# Mutating a minibinder against a lysozyme inhibitor domain protein

The starting design was a helical minibinder of 73 residues, directed against a C-type lysozyme inhibitor domain-containing protein.

Target sequence: MHYSSRLFTLMWIVPLAVLSACSSQAAKDQGAGTPDRGGASSSASASGLATDTATVTPSFDCAKATLKVELAVCANPRLARLDGELTRLYDKAGKTPGIDRGQLQRLQGGWLNKRNACAAASDATVCLIDAYAGRIADLRSTYPAVNDDAGMSLGPIVWHCAGKPDVVSTFFNDVAGGDDSFVYLKWSGKAAVLEQAVSASGARYEGRLGDGDYEFWTKGNETQFSVPGAVGINCTETNG

Starting binder sequence: MARVTTEEFLAMTPEQKRAYIQVGGHTRERRFLLELYIELKDKAEELVERGDPEAPELLKQVKELKEEIAAAR

Folding the sequences together gives this model.
């Protein structure tokens, strides 16, 4: 057992030399003459995600963006993808038969004002992520046409915690885009964005809010939810 | 579709894996697939950091799962 690891280490050194060659290739000027800067232009193409919405804004042309928050959305791949997801779900909600479209539009306008107020936040990016995730979660919880949709976001998922109010989660996974994972939680009149963290099993999400550390650790139909100053609570996904 | 463990998934044949992923295309089952993906990705990253000889094969399977999940919309 010990000696096979050392023999594999020598064989790994040969592949590591290949990895070193890949690093050297990455250090080489491979982008100097190529339009790989189109990848950055692809980030600017986030404006295309916003072109078709009936909303007052977020479907904005990044080449024409002047507001601080618009520039932040254009420059941050997570925010750009969240803007596209919100736009997609907003349009889908608007197609729900029998809904009050005037109210949907007014709520979206009010949300947009709230989003733009993130320009005054101490961390505008965190403020924007919370705003987008929260609006997406609200749309998914409110409109039947949206709540079974499976895009970048999934949910709502309702978790029953014996003796405690339910926790509602919306999961964000952009496997095709950037392999970016986080969860938005609502519980007891509170809300939080928690970032995926390494775990031995299941999917673990963590974050620090003003009152301390939070953890949400899912494994199938079960989760352990930990809030500051309390023992983690075991909760079970409801079946709808 | 029932949730499977990482061990159960890794023990599947390629055909069984593809079938499992396709059945899990709905919202709830897609969450289980994404949980499985996160779980396997974290394990693969741990093995890479330790220089474990199983890392290349696990990385290959994580990449294949990622691609199948992305395609199974």
């Amino acid at each position: 057992m010990h000696y096979s690891s050392r023999l594999f280490t020598l064989m790994w050194i040969v592949p590591l030399a290949v990895l070193s060659a890949c690093s050297s290739q990455a250090a080489k000027d491979q982008g100097a003459g190529t339009p790989d800067r189109g990848g950055a232009s692809s980030s600017a193409s986030a404006s295309g995600l916003a072109t078709d919405t009936a909303t007052v804004t977020p479907s904005f042309d990044c080449a024409k963006a002047t507001l601080k928050v618009e520039l932040a959305v254009c420059a941050n791949p997570r925010l750009a993808r969240l803007d596209g997801e919100l736009t997609r779900l907003y349009d889908k909600a608007g197609k729900t038969p029998g809904i009050d479209r005037g109210q949907l539009q007014r709520l979206q306008g009010g949300w947009l004002n709230k989003r733009n107020a993130c320009a005054a936040a101490s961390d505008a990016t965190v403020c924007l992520i919370d705003a987008y995730a929260g609006r997406i979660a609200d749309l998914r919880s409110t409109y039947p046409a949206v709540n079974d949709d499976a895009g970048m976001s999934l949910g709502p998922i309702v978790w029953h915690c014996a003796g405690k109010p339910d926790v509602v989660s919306t999961f964000f996974n952009d496997v095709a885009g950037g392999d970016d994972s986080f969860v938005y939680l609502k519980w007891s009149g509170k809300a939080a964005v928690l970032e995926q963290a390494v775990s031995a099993s299941g999917a673990r999400y963590e974050g620090r809010l003003g009152d301390g550390d939070y953890e949400f650790w899912t494994k199938g139909n079960e989760t352990q939810f930990s809030v500051p100053g309390a023992v983690g609570i075991n909760c079970t996904e409801t079946n709808g | 579709m029932a949730r499977v463990t990482t061990e159960e998934f890794l023990a599947m044949t390629p055909e069984q894996k593809r079938a499992y992923i396709q059945v899990g295309g709905h919202t709830r089952e897609r969450r289980f697939l994404l949980e499985l993906y996160i779980e396997l990705k974290d394990k693969a990253e741990e093995l890479v950091e330790r220089g474990d000889p199983e890392a290349p094969e696990l990385l290959k399977q994580v990449k294949e799962l990622k691609e199948e999940i992305a395609a199974a919309r």

All structures and binding effects described here came from computer prediction, not from experiment.

The binder laid its third helix across strands and loops of the target. Near one end, binder Arg28 and Arg31 formed salt bridges with target Glu237, and Arg31 also rested against Ile157, Trp159 and Phe171. Further along, binder Glu35, Glu39 and Asp42 hydrogen-bonded to the target. Each candidate was made from the baseline, the best design up to that point, and compared with it.

## Candidate 1: Arg28Gly/Leu34Met/Lys66Arg

Binder Arg28 had paired with target Glu237, while Leu34 and Lys66 had touched target Asn173 and Val175, respectively. For the three mutations together, the predicted verdict was unfavorable, and the baseline stood.

Met34 kept its contact and Arg66 paired with target Asp174, but Gly28 lost the salt bridge and binder Lys41 left target Asp179. These losses may have outweighed the new ion pair.

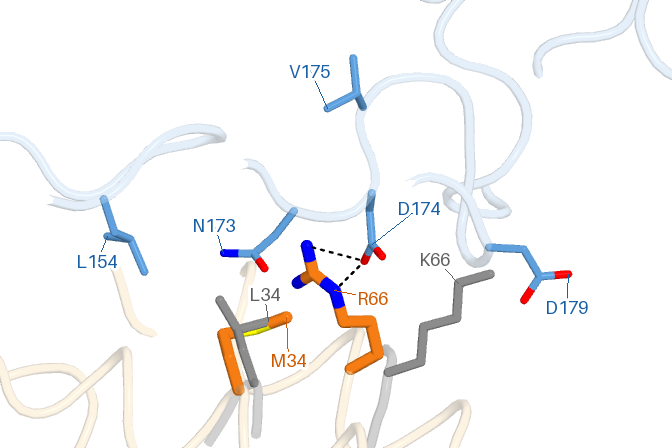
Leu34Met and Lys66Arg near target Asn173, Asp174 and Val175, with old side chains gray, new ones orange and target residues blue. Dashes in these pictures mark polar contacts in a single prediction; the text goes by what most predictions agree on, which may be fewer bonds.

## Candidate 2: Phe32Glu

Binder Phe32 had lain against target Gly220. Predicted binding after Phe32Glu was far worse than that of the baseline, and the mutation was dropped.

No reliable complex emerged. A carboxylate is costly to shield from water and probably suited this spot less than a nonpolar group did.

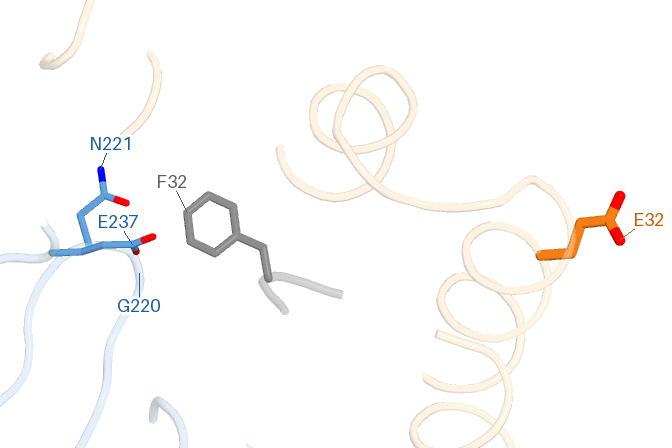
Phe32Glu, overlaid on the earlier pose, near target Gly220, Asn221 and Glu237.

## Candidate 3: Lys41Asn

Binder Lys41 had touched target Asp179. According to the prediction, Lys41Asn made the binder much worse at holding the target, so lysine stayed.

The binder could not be placed with certainty. Short, neutral asparagine presumably lacked the reach and charge to engage the acidic loop.

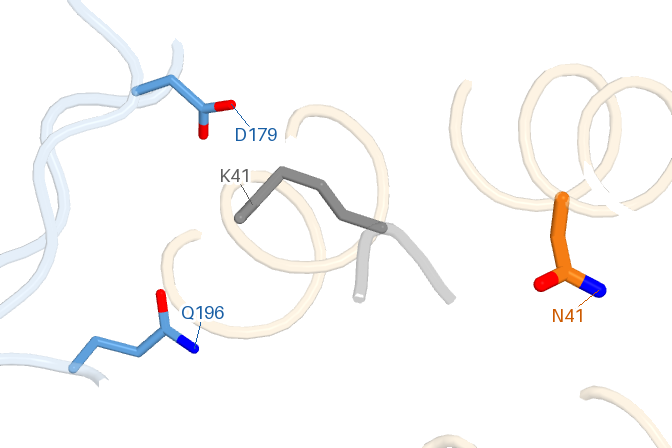
Lys41Asn, overlaid on the earlier pose, near target Asp179 and Gln196.

## Candidate 4: Arg28Tyr

This mutation replaced only binder Arg28, a partner of target Glu237. Its computed effect on binding was strongly unfavorable, and it was discarded.

The model found no trustworthy arrangement. Tyrosine cannot form a salt bridge, which suggested that the positive charge mattered, although the ring's shape may also have hurt.

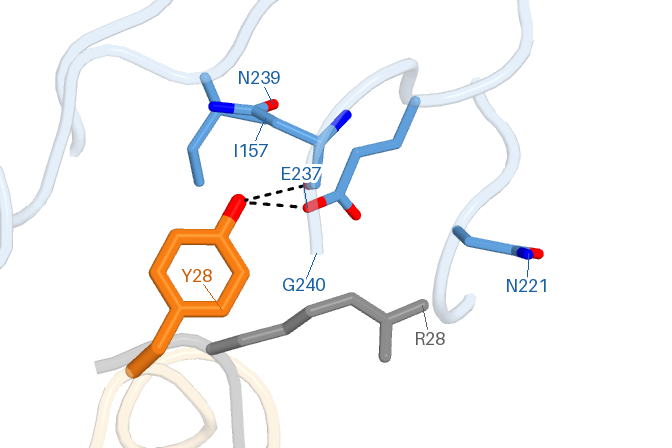
Arg28Tyr near target Ile157, Glu237 and Asn239.

## Candidate 5: Pro56Ile

Binder Pro56, in the fourth helix, had made no lasting contact with the target. Against the baseline, the variant was predicted to bind much more weakly and was rejected.

Its placement was uncertain, and the contacts did not explain why. Proline may have helped shape the binder's own fold.

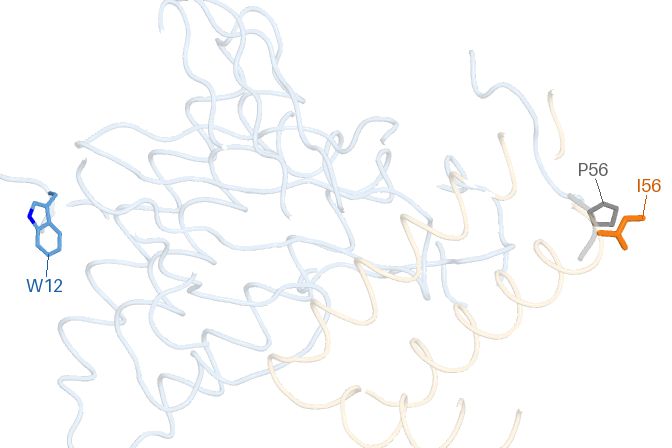
Pro56Ile, shown with target Trp12.

## Candidate 6: Glu35Gln/Lys66Arg

Binder Glu35 had hydrogen-bonded to target Thr218 and the backbone of Lys219 and Gly220, and binder Lys66 had touched target Val175. In this variant the modelled interaction was greatly weakened, and neither mutation was kept.

No dependable binding mode remained. Glutamine replaces a charged hydrogen-bond acceptor with a neutral amide, which could have disrupted that network, but Lys66Arg might have contributed.

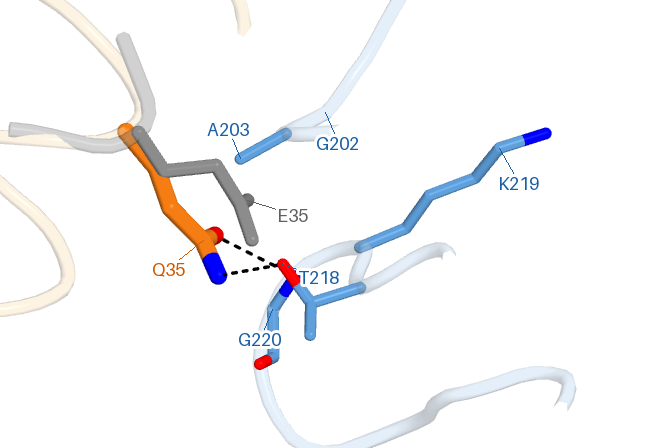
Glu35Gln near target Thr218, Lys219 and Gly220.

## Candidate 7: Arg3His/Arg28Phe/Leu34Phe

Binder Arg3, Arg28 and Leu34 had contacted target Gly220, Glu237 and Asn173, respectively. The predicted verdict on this combination was unfavorable, leaving the baseline unchanged.

His3 stayed at Gly220. Phe28 lay against target Asp148, Leu154, Gly155 and Ile157, while Phe34 added target Val175 and Ser181. Broader packing apparently did not compensate for the missing salt bridge, though no mutation was isolated.

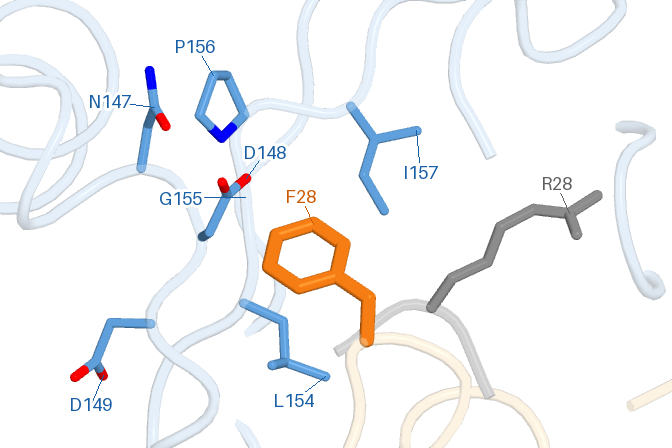
Arg28Phe near target Asp148, Leu154, Gly155 and Ile157.

## Candidate 8: His26Gly

Binder His26, in the loop just before the third helix, had no persistent target partner. Predicted binding after His26Gly was better than that of the baseline, and this candidate replaced it.

Gly26 only grazed target Asp148 and Ala150, so direct contact hardly explained the gain. A small, flexible residue may have let the start of the helix settle against this target loop.

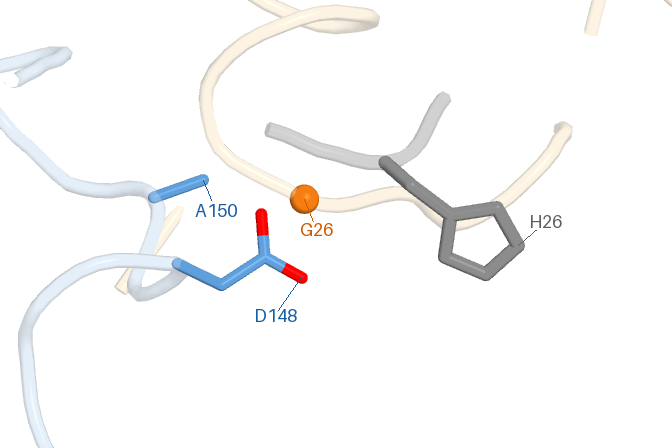
His26Gly near target Asp148 and Ala150.

## Candidate 9: Leu10Asp/Glu35Gln

Binder Leu10, in the first helix, had no regular target contact. Glu35 had touched target Gly202 and Lys219 and hydrogen-bonded to the Gly220 backbone. According to the prediction, the pair made the binder far worse at holding the target, and both were dropped.

The binder sat differently, with Gln35 merely brushing target Thr125 and Asp10 making no lasting contact. This again cast suspicion on Glu35Gln, although a charge replacing leucine could also have disturbed the fold.

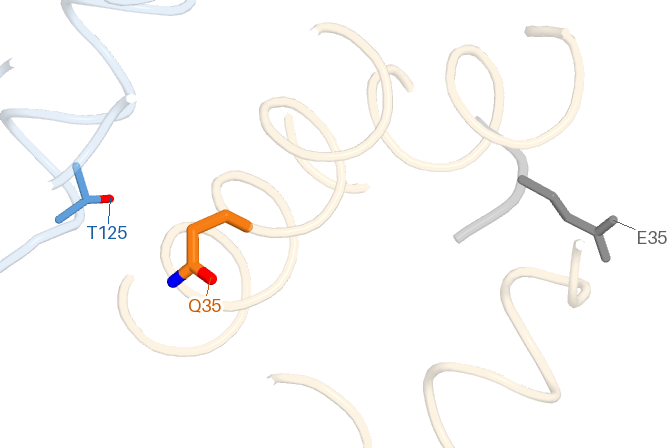
Glu35Gln near target Thr125, with the old binder overlaid on the new pose.

## Candidate 10: Arg3Lys/Phe32Leu/Leu34Met

Binder Arg3 and Phe32 had both touched target Gly220, and Leu34 had lain against target Leu154 and Asn173. The computed effect on binding was favorable, and all three mutations entered the baseline.

The binder moved somewhat. Lys3 lost its contact, Leu32 stayed on Gly220, and Met34 retained only Asn173. Unlike glutamate, leucine kept position 32 nonpolar, and it may have eased the fit, but the gain could not be assigned to one mutation.

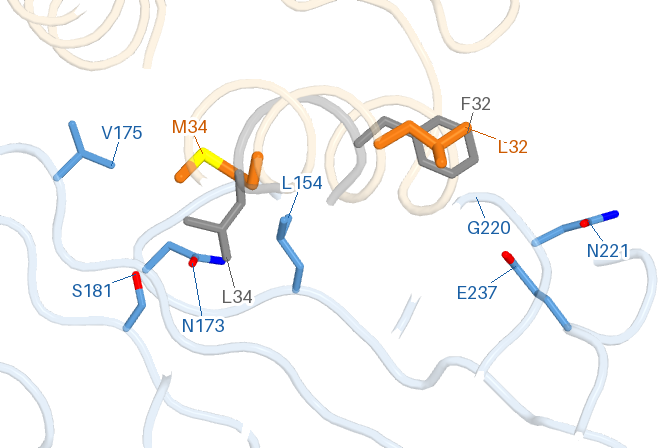
Leu34Met and Phe32Leu near target Leu154, Asn173 and Gly220.

## Candidate 11: Arg31Tyr/Ala70Gln

Binder Arg31 had combined packing against target Ile157, Trp159 and Phe171 with a hydrogen bond to the Gly220 backbone and a salt bridge to Glu237. Binder Ala70 had no lasting partner. The variant was predicted to bind far more weakly than the baseline and was set aside.

In a displaced pose, Tyr31 kept the aromatic neighbors and the hydrogen bond and reached target Thr218, but lost Ile157 and Glu237. Gln70 stayed uninvolved, making the loss of arginine the likelier cause.

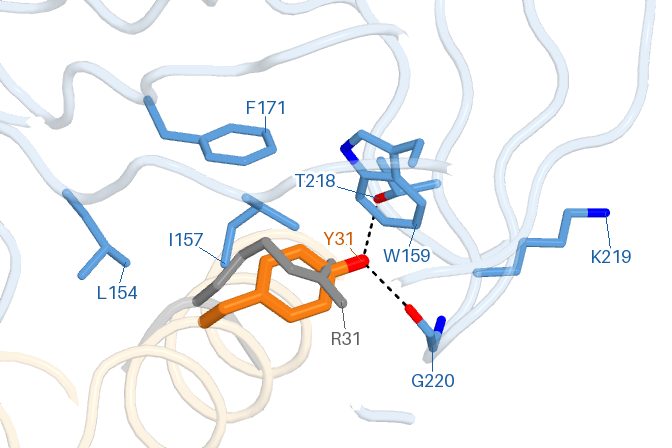
Arg31Tyr near target Trp159, Phe171, Thr218 and Gly220.

## Candidate 12: Arg30Lys/Asp42Pro

Binder Arg30 had rested on target Ala150 and Leu154. Asp42 had touched target Val198 and hydrogen-bonded to Gln196 and the Ser199 backbone. The modelled interaction was weakened in this variant, which was not kept.

Lys30 preserved its contacts, but Pro42 had none that lasted, the binder moved, and its Thr27 left target Leu154. Proline was the likelier culprit, since it removes the carboxylate and tends to distort helices.

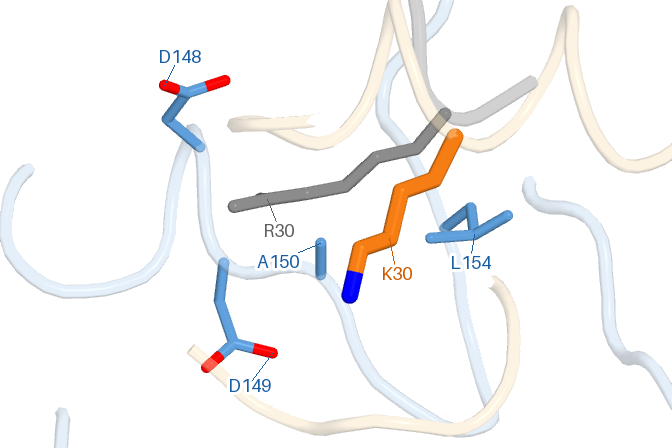
Arg30Lys near target Ala150 and Leu154.

## Candidate 13: Glu49Arg

Binder Glu49, late in the third helix, had touched target Tyr3. For Glu49Arg the predicted verdict was neutral, and the baseline stood.

Arg49 only skimmed target Val198. Tolerance of a charge reversal suggested a peripheral position.

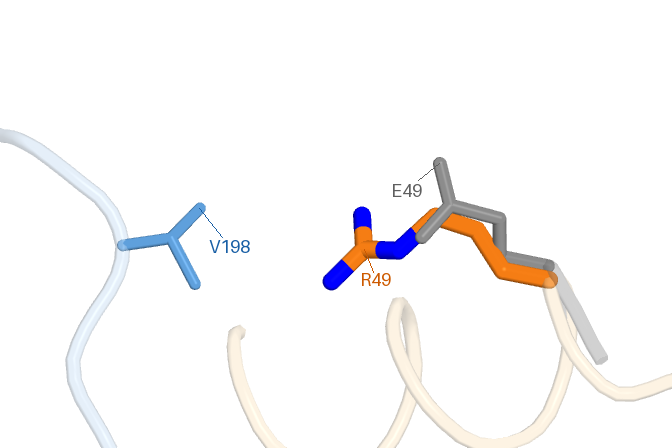
Glu49Arg near target Val198, with the old binder overlaid on the new pose.

## Candidate 14: Tyr37Ser/Glu49Met

Binder Tyr37 had hydrogen-bonded to target Asp179, and Glu49 had touched target Tyr3. Predicted binding was about on par with the baseline, so neither mutation was adopted.

Neither new residue kept a target partner, while binder Met34 gained target Leu154 and Phe171. Either the lost contacts mattered little or the added packing offset them.

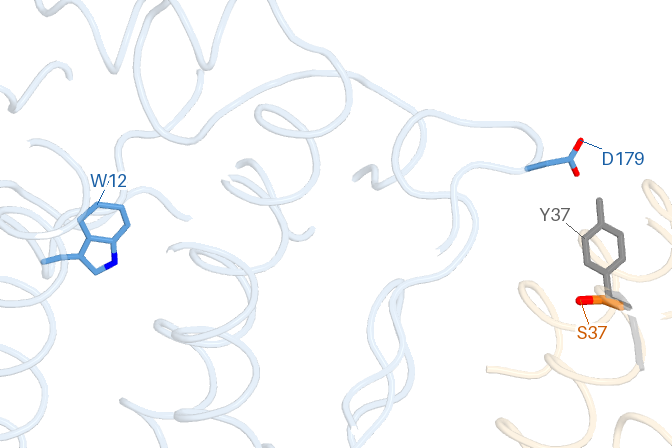
Tyr37Ser, shown with target Trp12 and Asp179.

## Candidate 15: Arg30Tyr/Arg31Gln

Binder Arg30 had lain on target Ala150 and Leu154, and Arg31 had linked the target's aromatic patch to Gly220 and Glu237. According to the prediction, these mutations left the binder much worse at holding the target, and they were rejected.

The binder changed position, though Tyr30 kept the same partners. Gln31 touched target Leu154, Ile157 and Phe171 but lost Trp159, the hydrogen bond and the salt bridge. Together with candidate 11, this suggested that position 31 needed both length and positive charge.

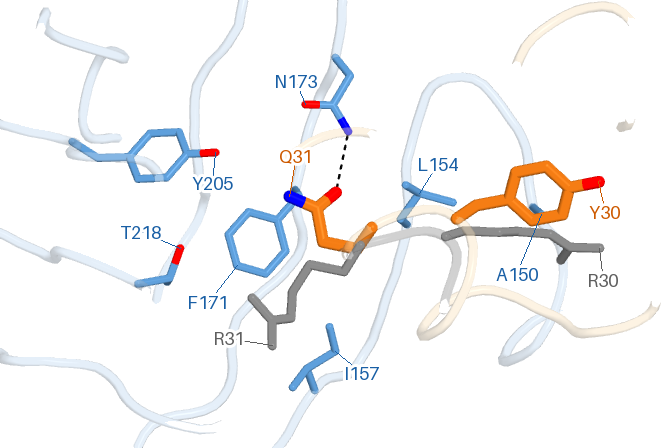
Arg31Gln and Arg30Tyr near target Ala150, Leu154, Ile157 and Phe171.

## Candidate 16: Ile38Met/Arg73Glu

Binder Ile38 had sat against target Gln196 and Ala203, while the terminal Arg73 had no consistent partner. The pair had little computed effect on binding and was not carried forward.

Met38 retained only Gln196, and Glu73 stayed free. Binder Arg28 gained target Asn239 and a hydrogen bond to the Thr238 backbone, while binder Thr27 lost target Leu154. These changes may have roughly cancelled.

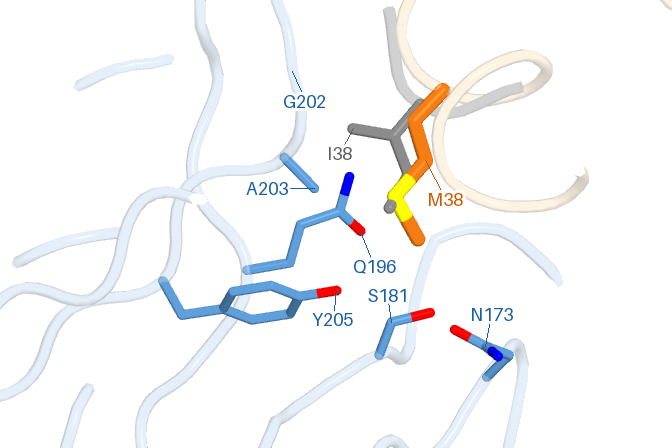
Ile38Met near target Gln196 and Ala203.

## Candidate 17: Arg30Val/Glu45Lys

Binder Arg30 had contacted target Ala150 and Leu154, and Glu45 had touched target Tyr3. The variant was predicted to bind more tightly than the baseline and took its place.

Val30 kept both nonpolar contacts, and Lys45 formed a salt bridge with target Asp179. Binder Tyr37 switched its hydrogen bond from Asp179 to target Asp174. Binder Arg28 gained target Asn239, and Met34 gained target Leu154 as Thr27 lost it. A positive charge facing the acidic loop was a plausible source of the gain, but valine may have shared the credit.

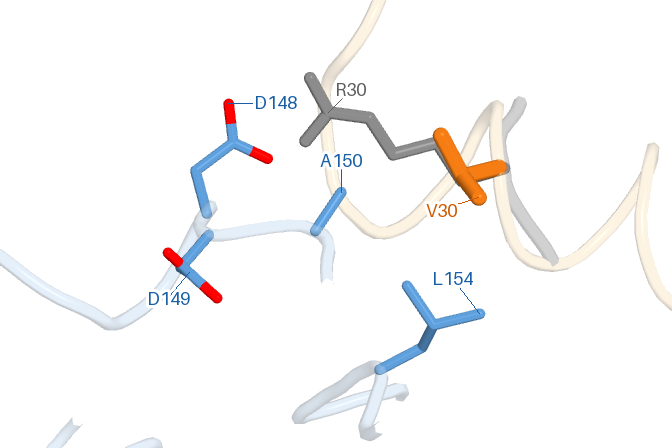
Arg30Val near target Ala150 and Leu154.

## The final design

Candidate 17 was the best overall, carrying Arg3Lys/His26Gly/Arg30Val/Phe32Leu/Leu34Met/Glu45Lys. It was predicted to bind far better than the starting design, with a confidently modelled interface.

Final binder sequence: MAKVTTEEFLAMTPEQKRAYIQVGGGTREVRLLMELYIELKDKAKELVERGDPEAPELLKQVKELKEEIAAAR

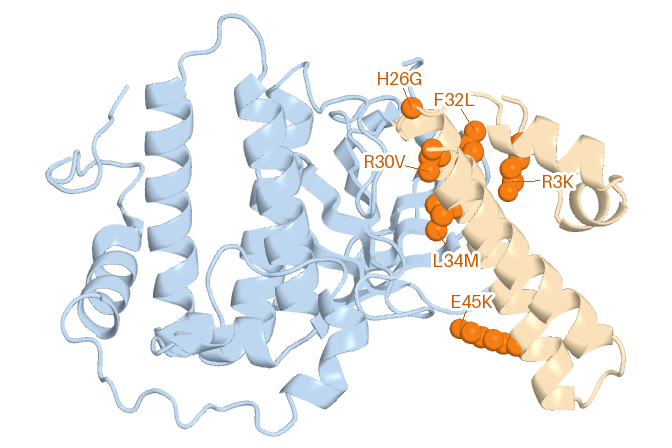
The final complex, with the target pale blue, the binder pale orange and the side chains that differ from the start as orange spheres.

## What the predictions favored

The binder's third helix carried the interface. The predictions favored arginine at positions 28 and 31, both paired with target Glu237, with Arg31 also spanning Ile157, Trp159 and Phe171. They favored Glu35 against the target's Thr218–Gly220 segment and Asp42 beside the Ser199 backbone. Binder Lys41 and Lys45 complemented the target's acidic loop at Asp174 and Asp179. Much of this evidence came from combined mutations.

Around these polar anchors, the preferred design had moderately sized nonpolar side chains: Val30 on target Ala150 and Leu154, Leu32 on Gly220, Met34 on Leu154 and Asn173, and Ile38 on Gln196 and Ala203. Glycine was favored at binder position 26, while positions 37, 49 and 73 appeared tolerant.

The predictions argued against removing the charge at binder positions 28, 31, 35 or 41, even in exchange for aromatic packing. They also disfavored glutamate at 32, probably proline at 42, and isoleucine in place of Pro56, although that residue made no lasting contact with the target.